Engineer: The target is a bacterial surface antigen: MNDHQNEHPIHHDWRTDYSNRPYYGDLQREVPDIDYDRDLRSAYELGERERNLYGENARFEDSEPDLQTKWEEFKADSRLKWEHAKHAIKDAWDKI

The starting minibinder is: SEERKRKLFEKTVYRMEAFLEQRERIIEKGEGTEEKLERAARYGVSSLKNFPPEVIEAVKKYLLSGKAKSSEDVEKFLEKIFKDLQ

Co-folded model of the target and the binder:
Amino acid sequence: MNDHQNEHPIHHDWRTDYSNRPYYGDLQREVPDIDYDRDLRSAYELGERERNLYGENARFEDSEPDLQTKWEEFKADSRLKWEHAKHAIKDAWDKI
Amino acid sequence: SEERKRKLFEKTVYRMEAFLEQRERIIEKGEGTEEKLERAARYGVSSLKNFPPEVIEAVKKYLLSGKAKSSEDVEKFLEKIFKDLQ
Repeated sequence: MNDHQNEHPIHHDWRTDYSNRPYYGDLQREVPDIDYDRDLRSAYELGERERNLYGENARFEDSEPDLQTKWEEFKADSRLKWEHAKHAIKDAWDKI
Repeated sequence: SEERKRKLFEKTVYRMEAFLEQRERIIEKGEGTEEKLERAARYGVSSLKNFPPEVIEAVKKYLLSGKAKSSEDVEKFLEKIFKDLQ
């Protein structure tokens, strides 16, 4: 909510913060050579972008089936399966 | 209604812009590019799920063509699509 009026798709600096998140260790175990640009950037982008489109009344839990489908469409080269990517997606979703 | 149509337009532009960003990443990596681009294009048009299939395919083909270079390109193309549908 402290975002400037620019509709930039990523408002939080996840590149400098992702390795500090409580779920990061689990992601590293799934993908030992996990890379922000390859594996995580799309997840954070999806969470932020879709939160902006769902609106303030949407709950992440109610949106999960749709977001899971969109993850497979948006993931590009990410090696994260939904069960792991969803934590990053939710993290970005909650930051909006 | 006009409000619903406008919101749908804006939502679709927003997702098509995301396709442009993903396109650069997918092409840079090189492997499995066609399949990954197709999936990204499906995301880009996901707001149009209730449109006629031929319209959805036309927008997907536009995205996959590489002709869209900027948000302005996407907006102008989508404006034409929405105008033609009445």

Where do they meet?

Analyst: On a mostly helical surface of the target, from Arg41 to Leu53 and from Lys70 to Asp77. The binder's first helix lays Tyr14 against target Arg49, Asn52 and Leu53, and pairs Arg25 with target Glu45. From its second helix, Tyr43 reaches target Leu46, Glu50, Lys70, Glu73 and Phe74. Every structure and outcome here is computed, and none is measured in an assay.

Engineer: Would the binder's Ile26 to Val variant be a stronger or a weaker candidate?

Analyst: Much weaker, the prediction suggests. Ile26 rests against target Ala76, and with valine the model cannot place the binder reliably. Valine is a carbon shorter and may fall short of such a small partner. The starting design remains the running best.

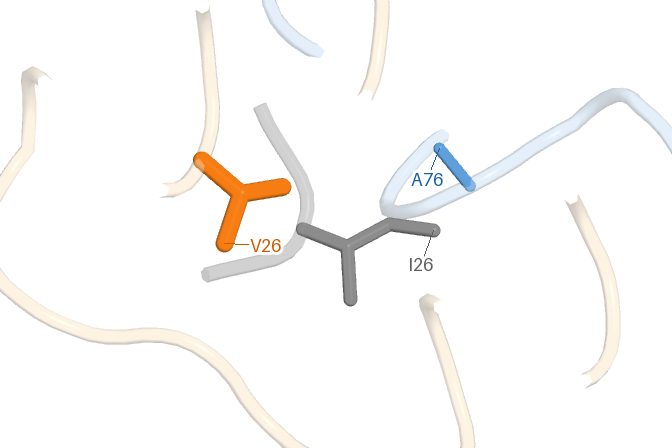
Binder Ile26 to Val beside target Ala76, with the old side chain gray, the new one orange and target residues blue. Each close-up shows one of several predicted models, with close polar atoms joined by dashes; only those that persist from model to model count as bonds in the text.

Engineer: Does Arg25 to Pro weaken or strengthen binding?

Analyst: Neither; predicted binding is about steady. Arg25 forms a salt bridge with target Glu45 but also lies against the like-charged Arg41. Proline keeps no lasting contact and usually strains a helix, so the contacts don't explain this tolerance. Arginine stays.

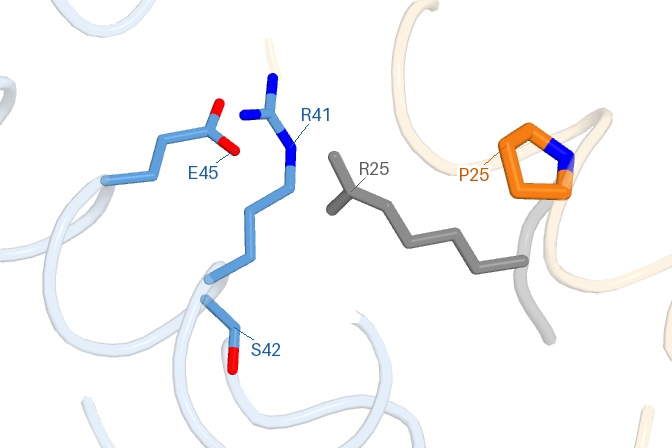
Arg25 to Pro, with target Arg41, Ser42 and Glu45.

Engineer: Does Tyr14 to Asp favour or disfavour binding?

Analyst: It strongly disfavours predicted binding. Tyrosine covers target Arg49, Asn52 and Leu53 and hydrogen-bonds to Asn52, while the aspartate variant finds no dependable pose. A short, charged side chain probably cannot replace that broad ring.

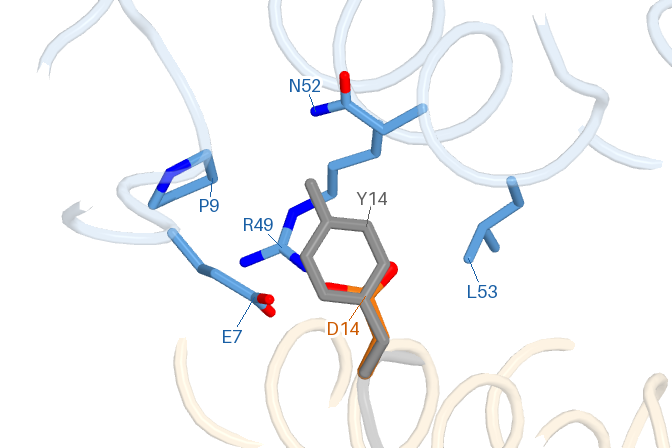
Tyr14 to Asp overlaid on the earlier pose, with target Arg49, Asn52 and Leu53.

Engineer: Do Tyr14 to Ile and Lys36 to Asn together tend to improve or spoil binding?

Analyst: They spoil it badly in the prediction, leaving the binder's placement uncertain. Isoleucine is hydrophobic but lacks the ring and hydroxyl, and asparagine lacks the charge that pairs Lys36 with target Asp77. Either loss could be responsible.

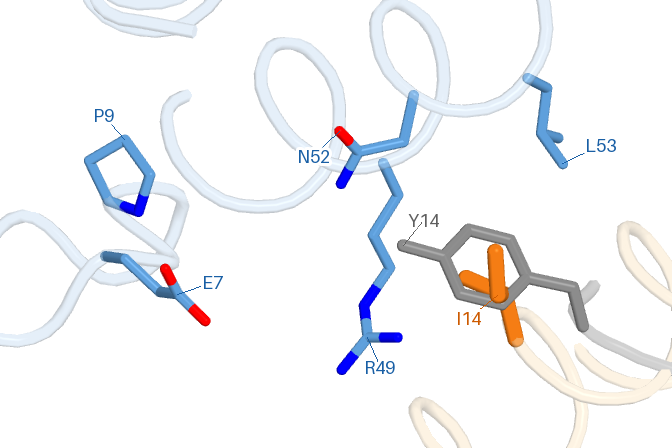
Tyr14 to Ile, with target Arg49, Asn52 and Leu53.

Engineer: Before I put Tyr14 to Ala with Ile26 to Trp on the order sheet, does the pair hurt binding?

Analyst: Yes, predicted binding suffers greatly, and no trustworthy complex emerges. Alanine removes the ring beside target Arg49 and Leu53, while tryptophan may crowd target Ala76. Their effects can't be separated.

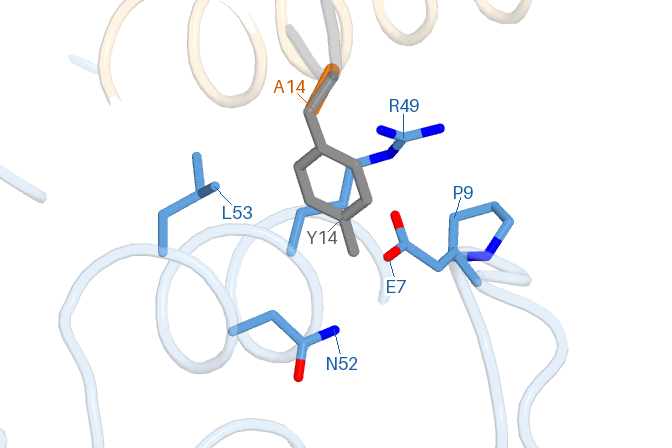
Tyr14 to Ala overlaid on the earlier pose, with target Arg49, Asn52 and Leu53.

Engineer: Should I expect Lys11 to Arg with Arg39 to Lys to leave binding intact, or change it?

Analyst: Expect a change for the better. Both mutations keep their positive charge and their partners, target Leu53 for position 11 and target Glu73 for position 39. Binder Lys36 also gains contact with target Ala76. That hints at a closer fit without showing which mutation helps. This variant becomes the running best.

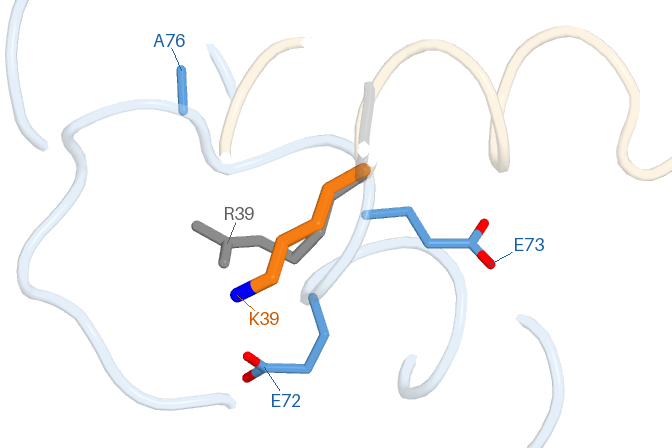
Arg39 to Lys, with target Glu72, Glu73 and Ala76.

Engineer: Would adding Ser46 to Arg make a stronger or a weaker candidate?

Analyst: Weaker, by the prediction. This binder loop serine only grazes target Lys70 and Glu73. Arginine forms salt bridges with target Asp66 and Glu73, but presses its charge against Lys70. Repulsion, or the cost of pinning down a long side chain, may outweigh the new pairings. Serine stays.

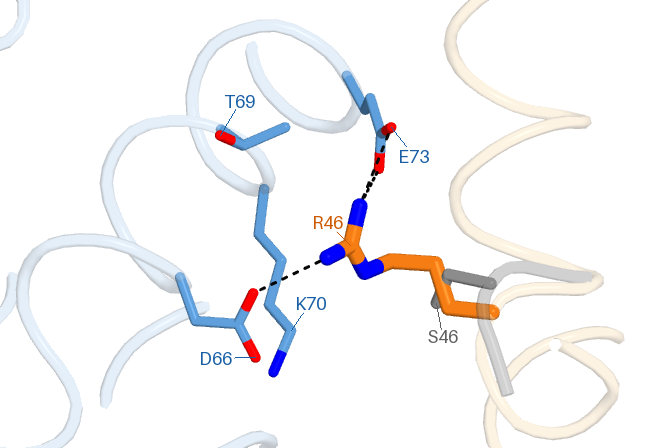
Ser46 to Arg, with target Asp66, Lys70 and Glu73.

Engineer: Does Arg25 to Val weaken or strengthen binding?

Analyst: It weakens predicted binding sharply. The salt bridge to target Glu45 and the contact with Arg41 disappear, and binder Tyr14 stops resting on target Asn52. Yet proline gives up the same bridge harmlessly in the starting design, so that loss alone is an incomplete explanation.

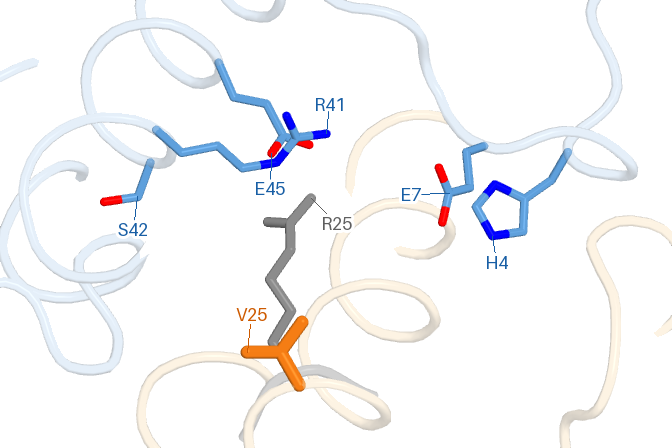
Arg25 to Val, with target Arg41, Ser42 and Glu45.

Engineer: Does Arg25 to Lys favour or disfavour binding?

Analyst: It heavily disfavours it in the model, which settles on no convincing pose. Lysine could in principle still pair with target Glu45, so positive charge is apparently not enough. Arginine's reach and flat tip may matter, though that leaves proline unexplained.

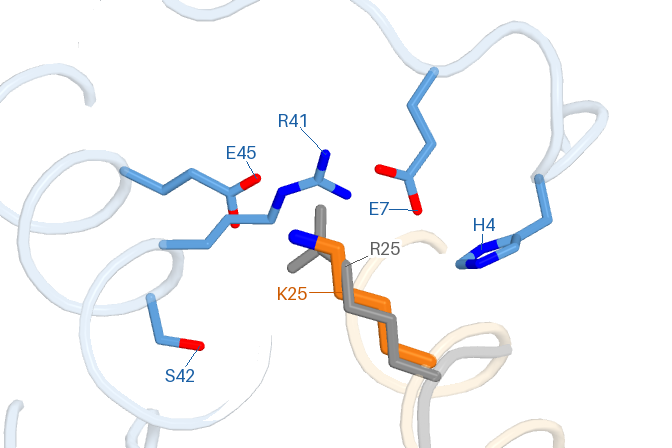
Arg25 to Lys overlaid on the earlier pose, with target Arg41, Ser42 and Glu45.

Engineer: Does Arg15 to Tyr tend to improve or spoil binding?

Analyst: It improves predicted binding. Arginine bridges to target Glu50 and touches Leu53, but sits against the positive Lys70. Tyrosine keeps the Leu53 contact and hydrogen-bonds to both Glu50 and Lys70, plausibly replacing repulsion with attraction. Binder Tyr14, Lys36 and Tyr43 lose some packing, but this is the new running best.

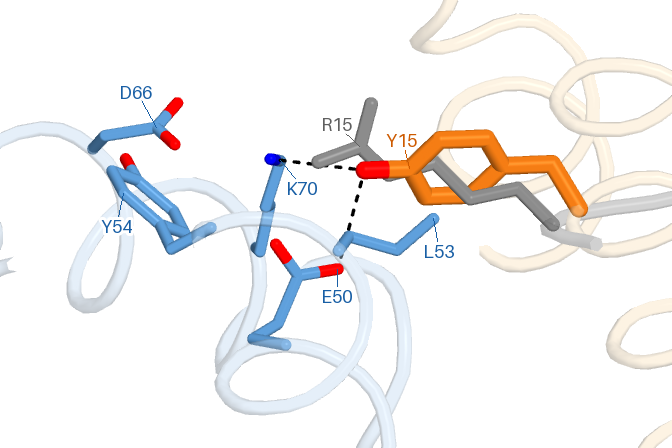
Arg15 to Tyr, with target Glu50, Leu53 and Lys70.

Engineer: If I order Tyr15 to Asp, Gln22 to Leu and Lys29 to Ser together, does binding suffer?

Analyst: No, they are predicted to help, and the pose shifts. Asp15 trades tyrosine's contacts for a salt bridge with target Arg49. Leu22 gives up glutamine's hydrogen bonds to target Ser42 and the Phe74 backbone, but keeps a hydrophobic surface against Phe74. Ser29 touches target Asp77, as lysine does.

Binder Arg11 now bridges to target Glu50 and hydrogen-bonds to the backbone of Arg49 instead of Leu53, despite nearing Arg49's charge. Binder Tyr14 leaves target Leu53, and binder Ala18 eases off Arg49. No single mutation can take the credit, and all three enter the running best.

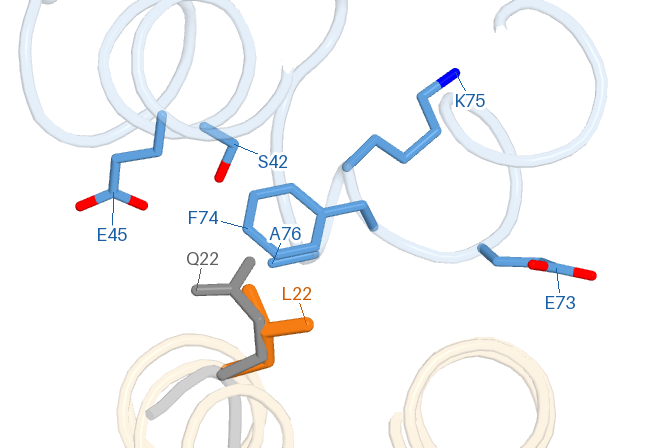
Gln22 to Leu, with target Ser42 and Phe74.

Engineer: Should I expect Ala18 to Phe with Arg42 to Lys to leave binding intact?

Analyst: Expect it to get much worse, with no well-defined pose. Binder Ala18 only brushes target Arg49 and Phe74, but the gap may be too small for a ring. Lysine could also alter how binder position 42 rests on target Glu73. Neither is tested alone.

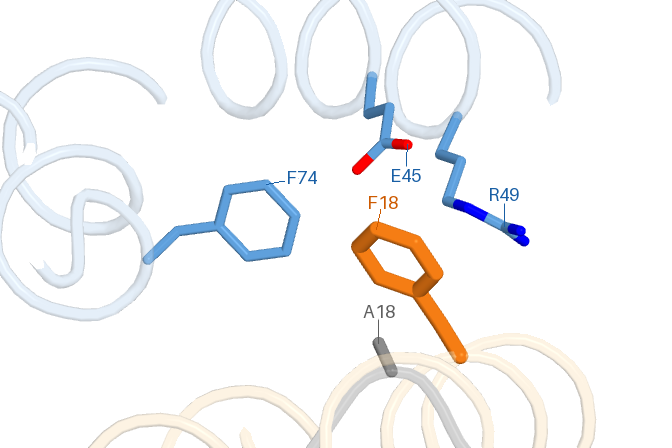
Ala18 to Phe, with target Glu45, Arg49 and Phe74.

Engineer: Would the Ser46 to Thr variant be stronger or weaker?

Analyst: Neither; it looks equivalent in the prediction. Both small hydroxyl side chains just skim target Lys70, so the extra methyl seems to have little to do. The running best keeps serine.

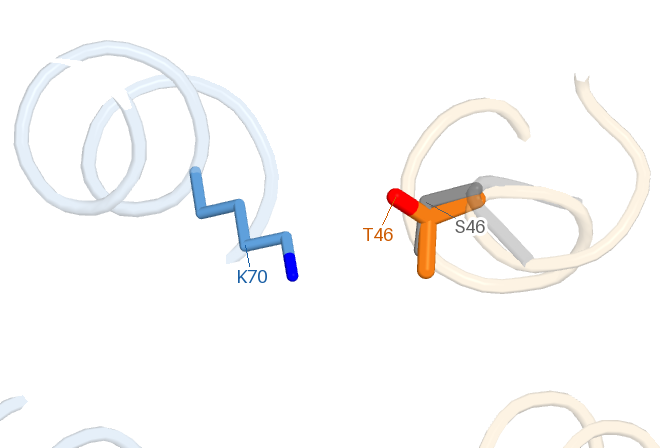
Ser46 to Thr, with target Lys70.

Engineer: Do Arg11 to Leu, Tyr14 to Arg and Lys39 to Leu together weaken or strengthen binding?

Analyst: They greatly weaken predicted binding, and the binder sits differently. Leu11 lies against target Asp66 and Thr69, away from arginine's partners Arg49, Glu50 and Leu53. Arg14 leaves Arg49 for a salt bridge with Asp66, and Leu39 loses lysine's faint touch on target Glu72 and Glu73. The new contacts apparently don't compensate for the old ones.

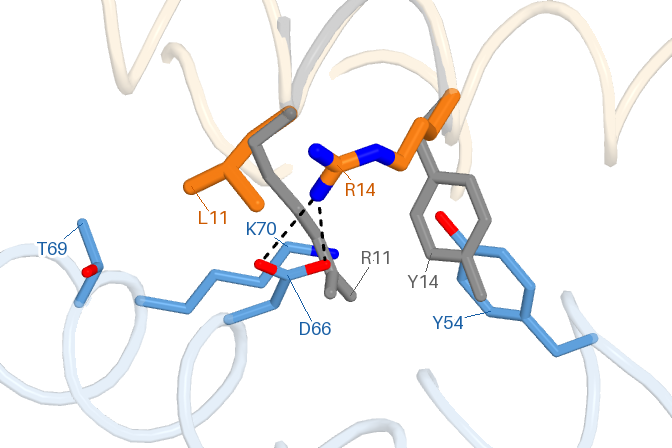
Arg11 to Leu and Tyr14 to Arg, with the old binder overlaid on the new pose near target Asp66 and Thr69.

Engineer: Do Asp15 to Asn, Ile26 to Leu and Ala40 to Glu together favour or disfavour binding?

Analyst: They strongly disfavour predicted binding, and the docking becomes unreliable. Asparagine removes the charge facing target Arg49, and leucine reshapes the contact with target Ala76. Binder Ala40 makes a backbone-to-backbone hydrogen bond with target Glu73, so glutamate there could put two acids together. Any of these might contribute.

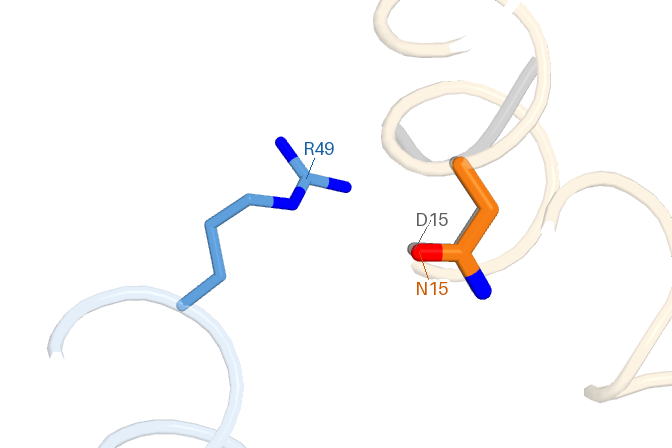
Asp15 to Asn overlaid on the earlier pose, with target Arg49.

Engineer: Does Arg11 to Leu with Arg25 to Met tend to improve or spoil binding?

Analyst: It spoils it severely in the model, which yields no credible arrangement. In the running best, Arg25 bridges to target Glu45, hydrogen-bonds to Ser42 and lies against Arg41 and Ala76, while Arg11 bridges to target Glu50. Hydrophobic replacements can form neither bridge, though the blame can't be divided.

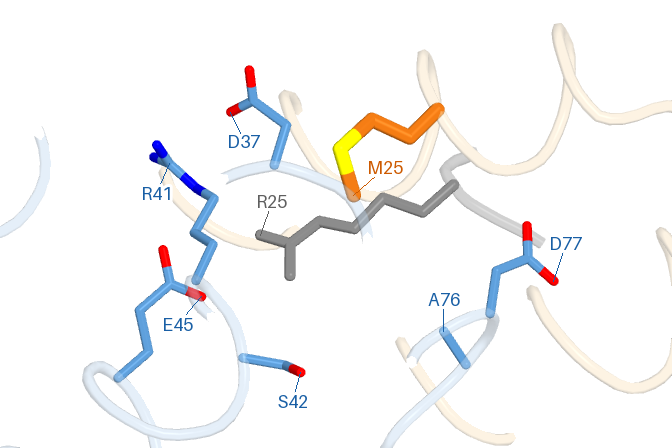
Arg25 to Met, with target Arg41, Ser42, Glu45 and Ala76.

Engineer: Before I order Arg25 to Asp, does it hurt binding?

Analyst: Yes, predicted binding suffers badly, and the model loses track of where the binder belongs. An acid might seem suited to target Arg41, but aspartate is short and would face target Glu45 with a like charge, which probably counts against it.

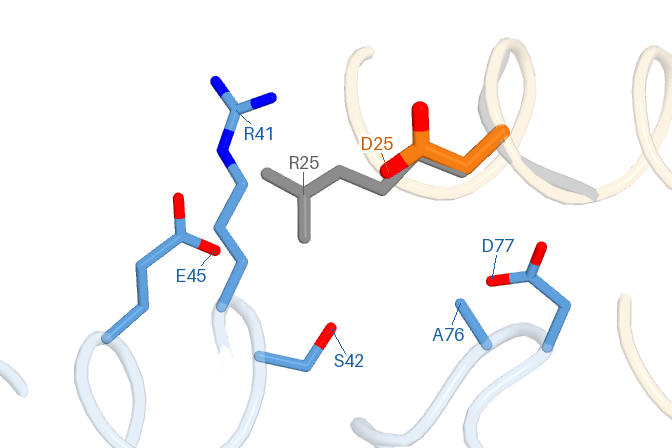
Arg25 to Asp overlaid on the earlier pose, with target Arg41, Glu45 and Asp77.

Engineer: Should I expect Tyr14 to Phe with Asp15 to Ala to change binding?

Analyst: Expect a change for the worse. Phe14 keeps the packing and backbone hydrogen bond with target Arg49, and adds Leu53. Ala15 loses the salt bridge to Arg49 and holds no other contact, while binder Arg11 loses its bonds to Arg49 and Glu50. That points toward the lost polar network, though neither mutation is isolated.

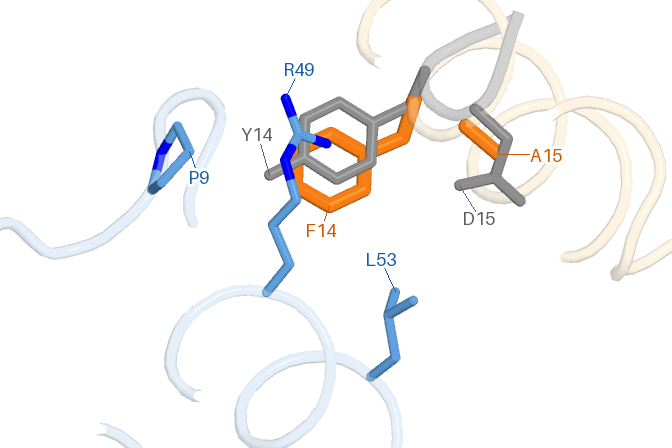
Tyr14 to Phe and Asp15 to Ala, with target Arg49 and Leu53.

Engineer: Would Arg11 to Lys with Asp15 to Gln be a stronger or a weaker candidate?

Analyst: Neither; it is predicted to be about equivalent. The salt bridges to target Glu50 and Arg49 go, as does binder Tyr43's hydrogen bond to Arg49. In exchange, Lys11 hydrogen-bonds to the backbone of target Leu53, Gln15 and Tyr14 lean on Leu53, Tyr14 bonds to target Asn52, and Ala18 meets Arg49 again. These contacts seem to offset the losses, and the running best is unchanged.

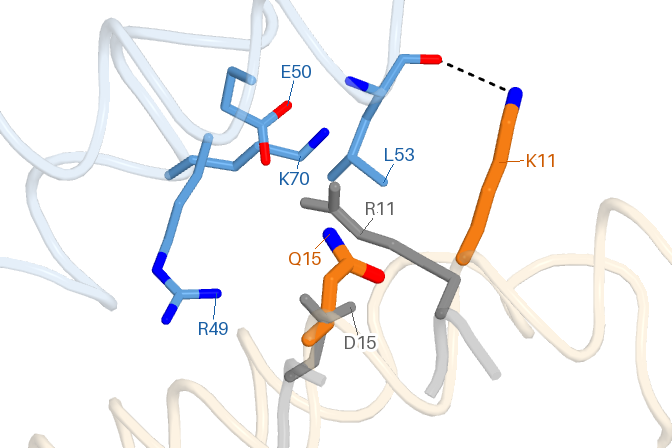
Arg11 to Lys and Asp15 to Gln, with target Arg49, Glu50 and Leu53.

Engineer: Which design comes out best overall?

Analyst: The one carrying Lys11 to Arg, Arg15 to Asp, Gln22 to Leu, Lys29 to Ser and Arg39 to Lys. It is predicted to bind far better than the start, with a confidently modelled interface: SEERKRKLFERTVYDMEAFLELRERIIESGEGTEEKLEKAARYGVSSLKNFPPEVIEAVKKYLLSGKAKSSEDVEKFLEKIFKDLQ

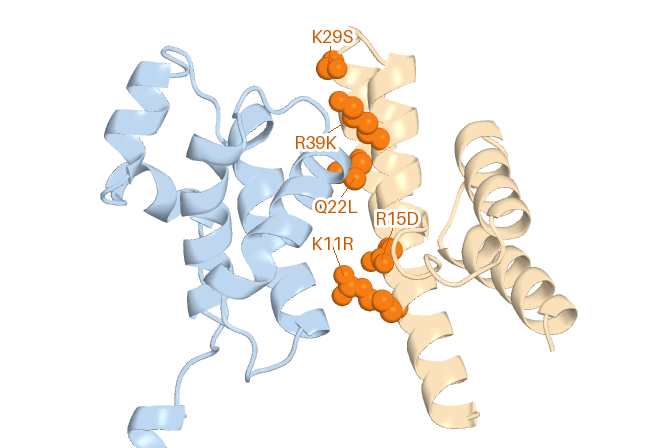
The final complex, with the target pale blue, the binder pale orange and side chains that differ from the start as orange spheres.

Engineer: What does this target want from a binder?

Analyst: The predictions favour an aromatic ring at binder position 14 against target Arg49, with Arg11 and Asp15 pairing with target Glu50 and Arg49. Lys11 and Gln15 do about as well by leaning on target Leu53. Further along, they favour Arg25 facing target Glu45, despite the proline exception, and Ile26 against target Ala76. Leu22 on target Phe74 belongs to the best design but is never isolated. On the second helix, Tyr43 spans target Leu46, Arg49, Glu50, Lys70, Glu73 and Phe74, though it is never varied. Ala40 and Arg42 meet target Glu73, and loop position 46 suits a small residue.

The predictions argue against placing positive charge beside target Lys70, shortening Ile26, or putting valine, lysine or aspartate at position 25. Variants that remove the ring at 14 all fare badly. So do those with bulk at 18 or an acid at 40, though only in combination with other mutations. A new salt bridge alone is no guarantee of better predicted binding.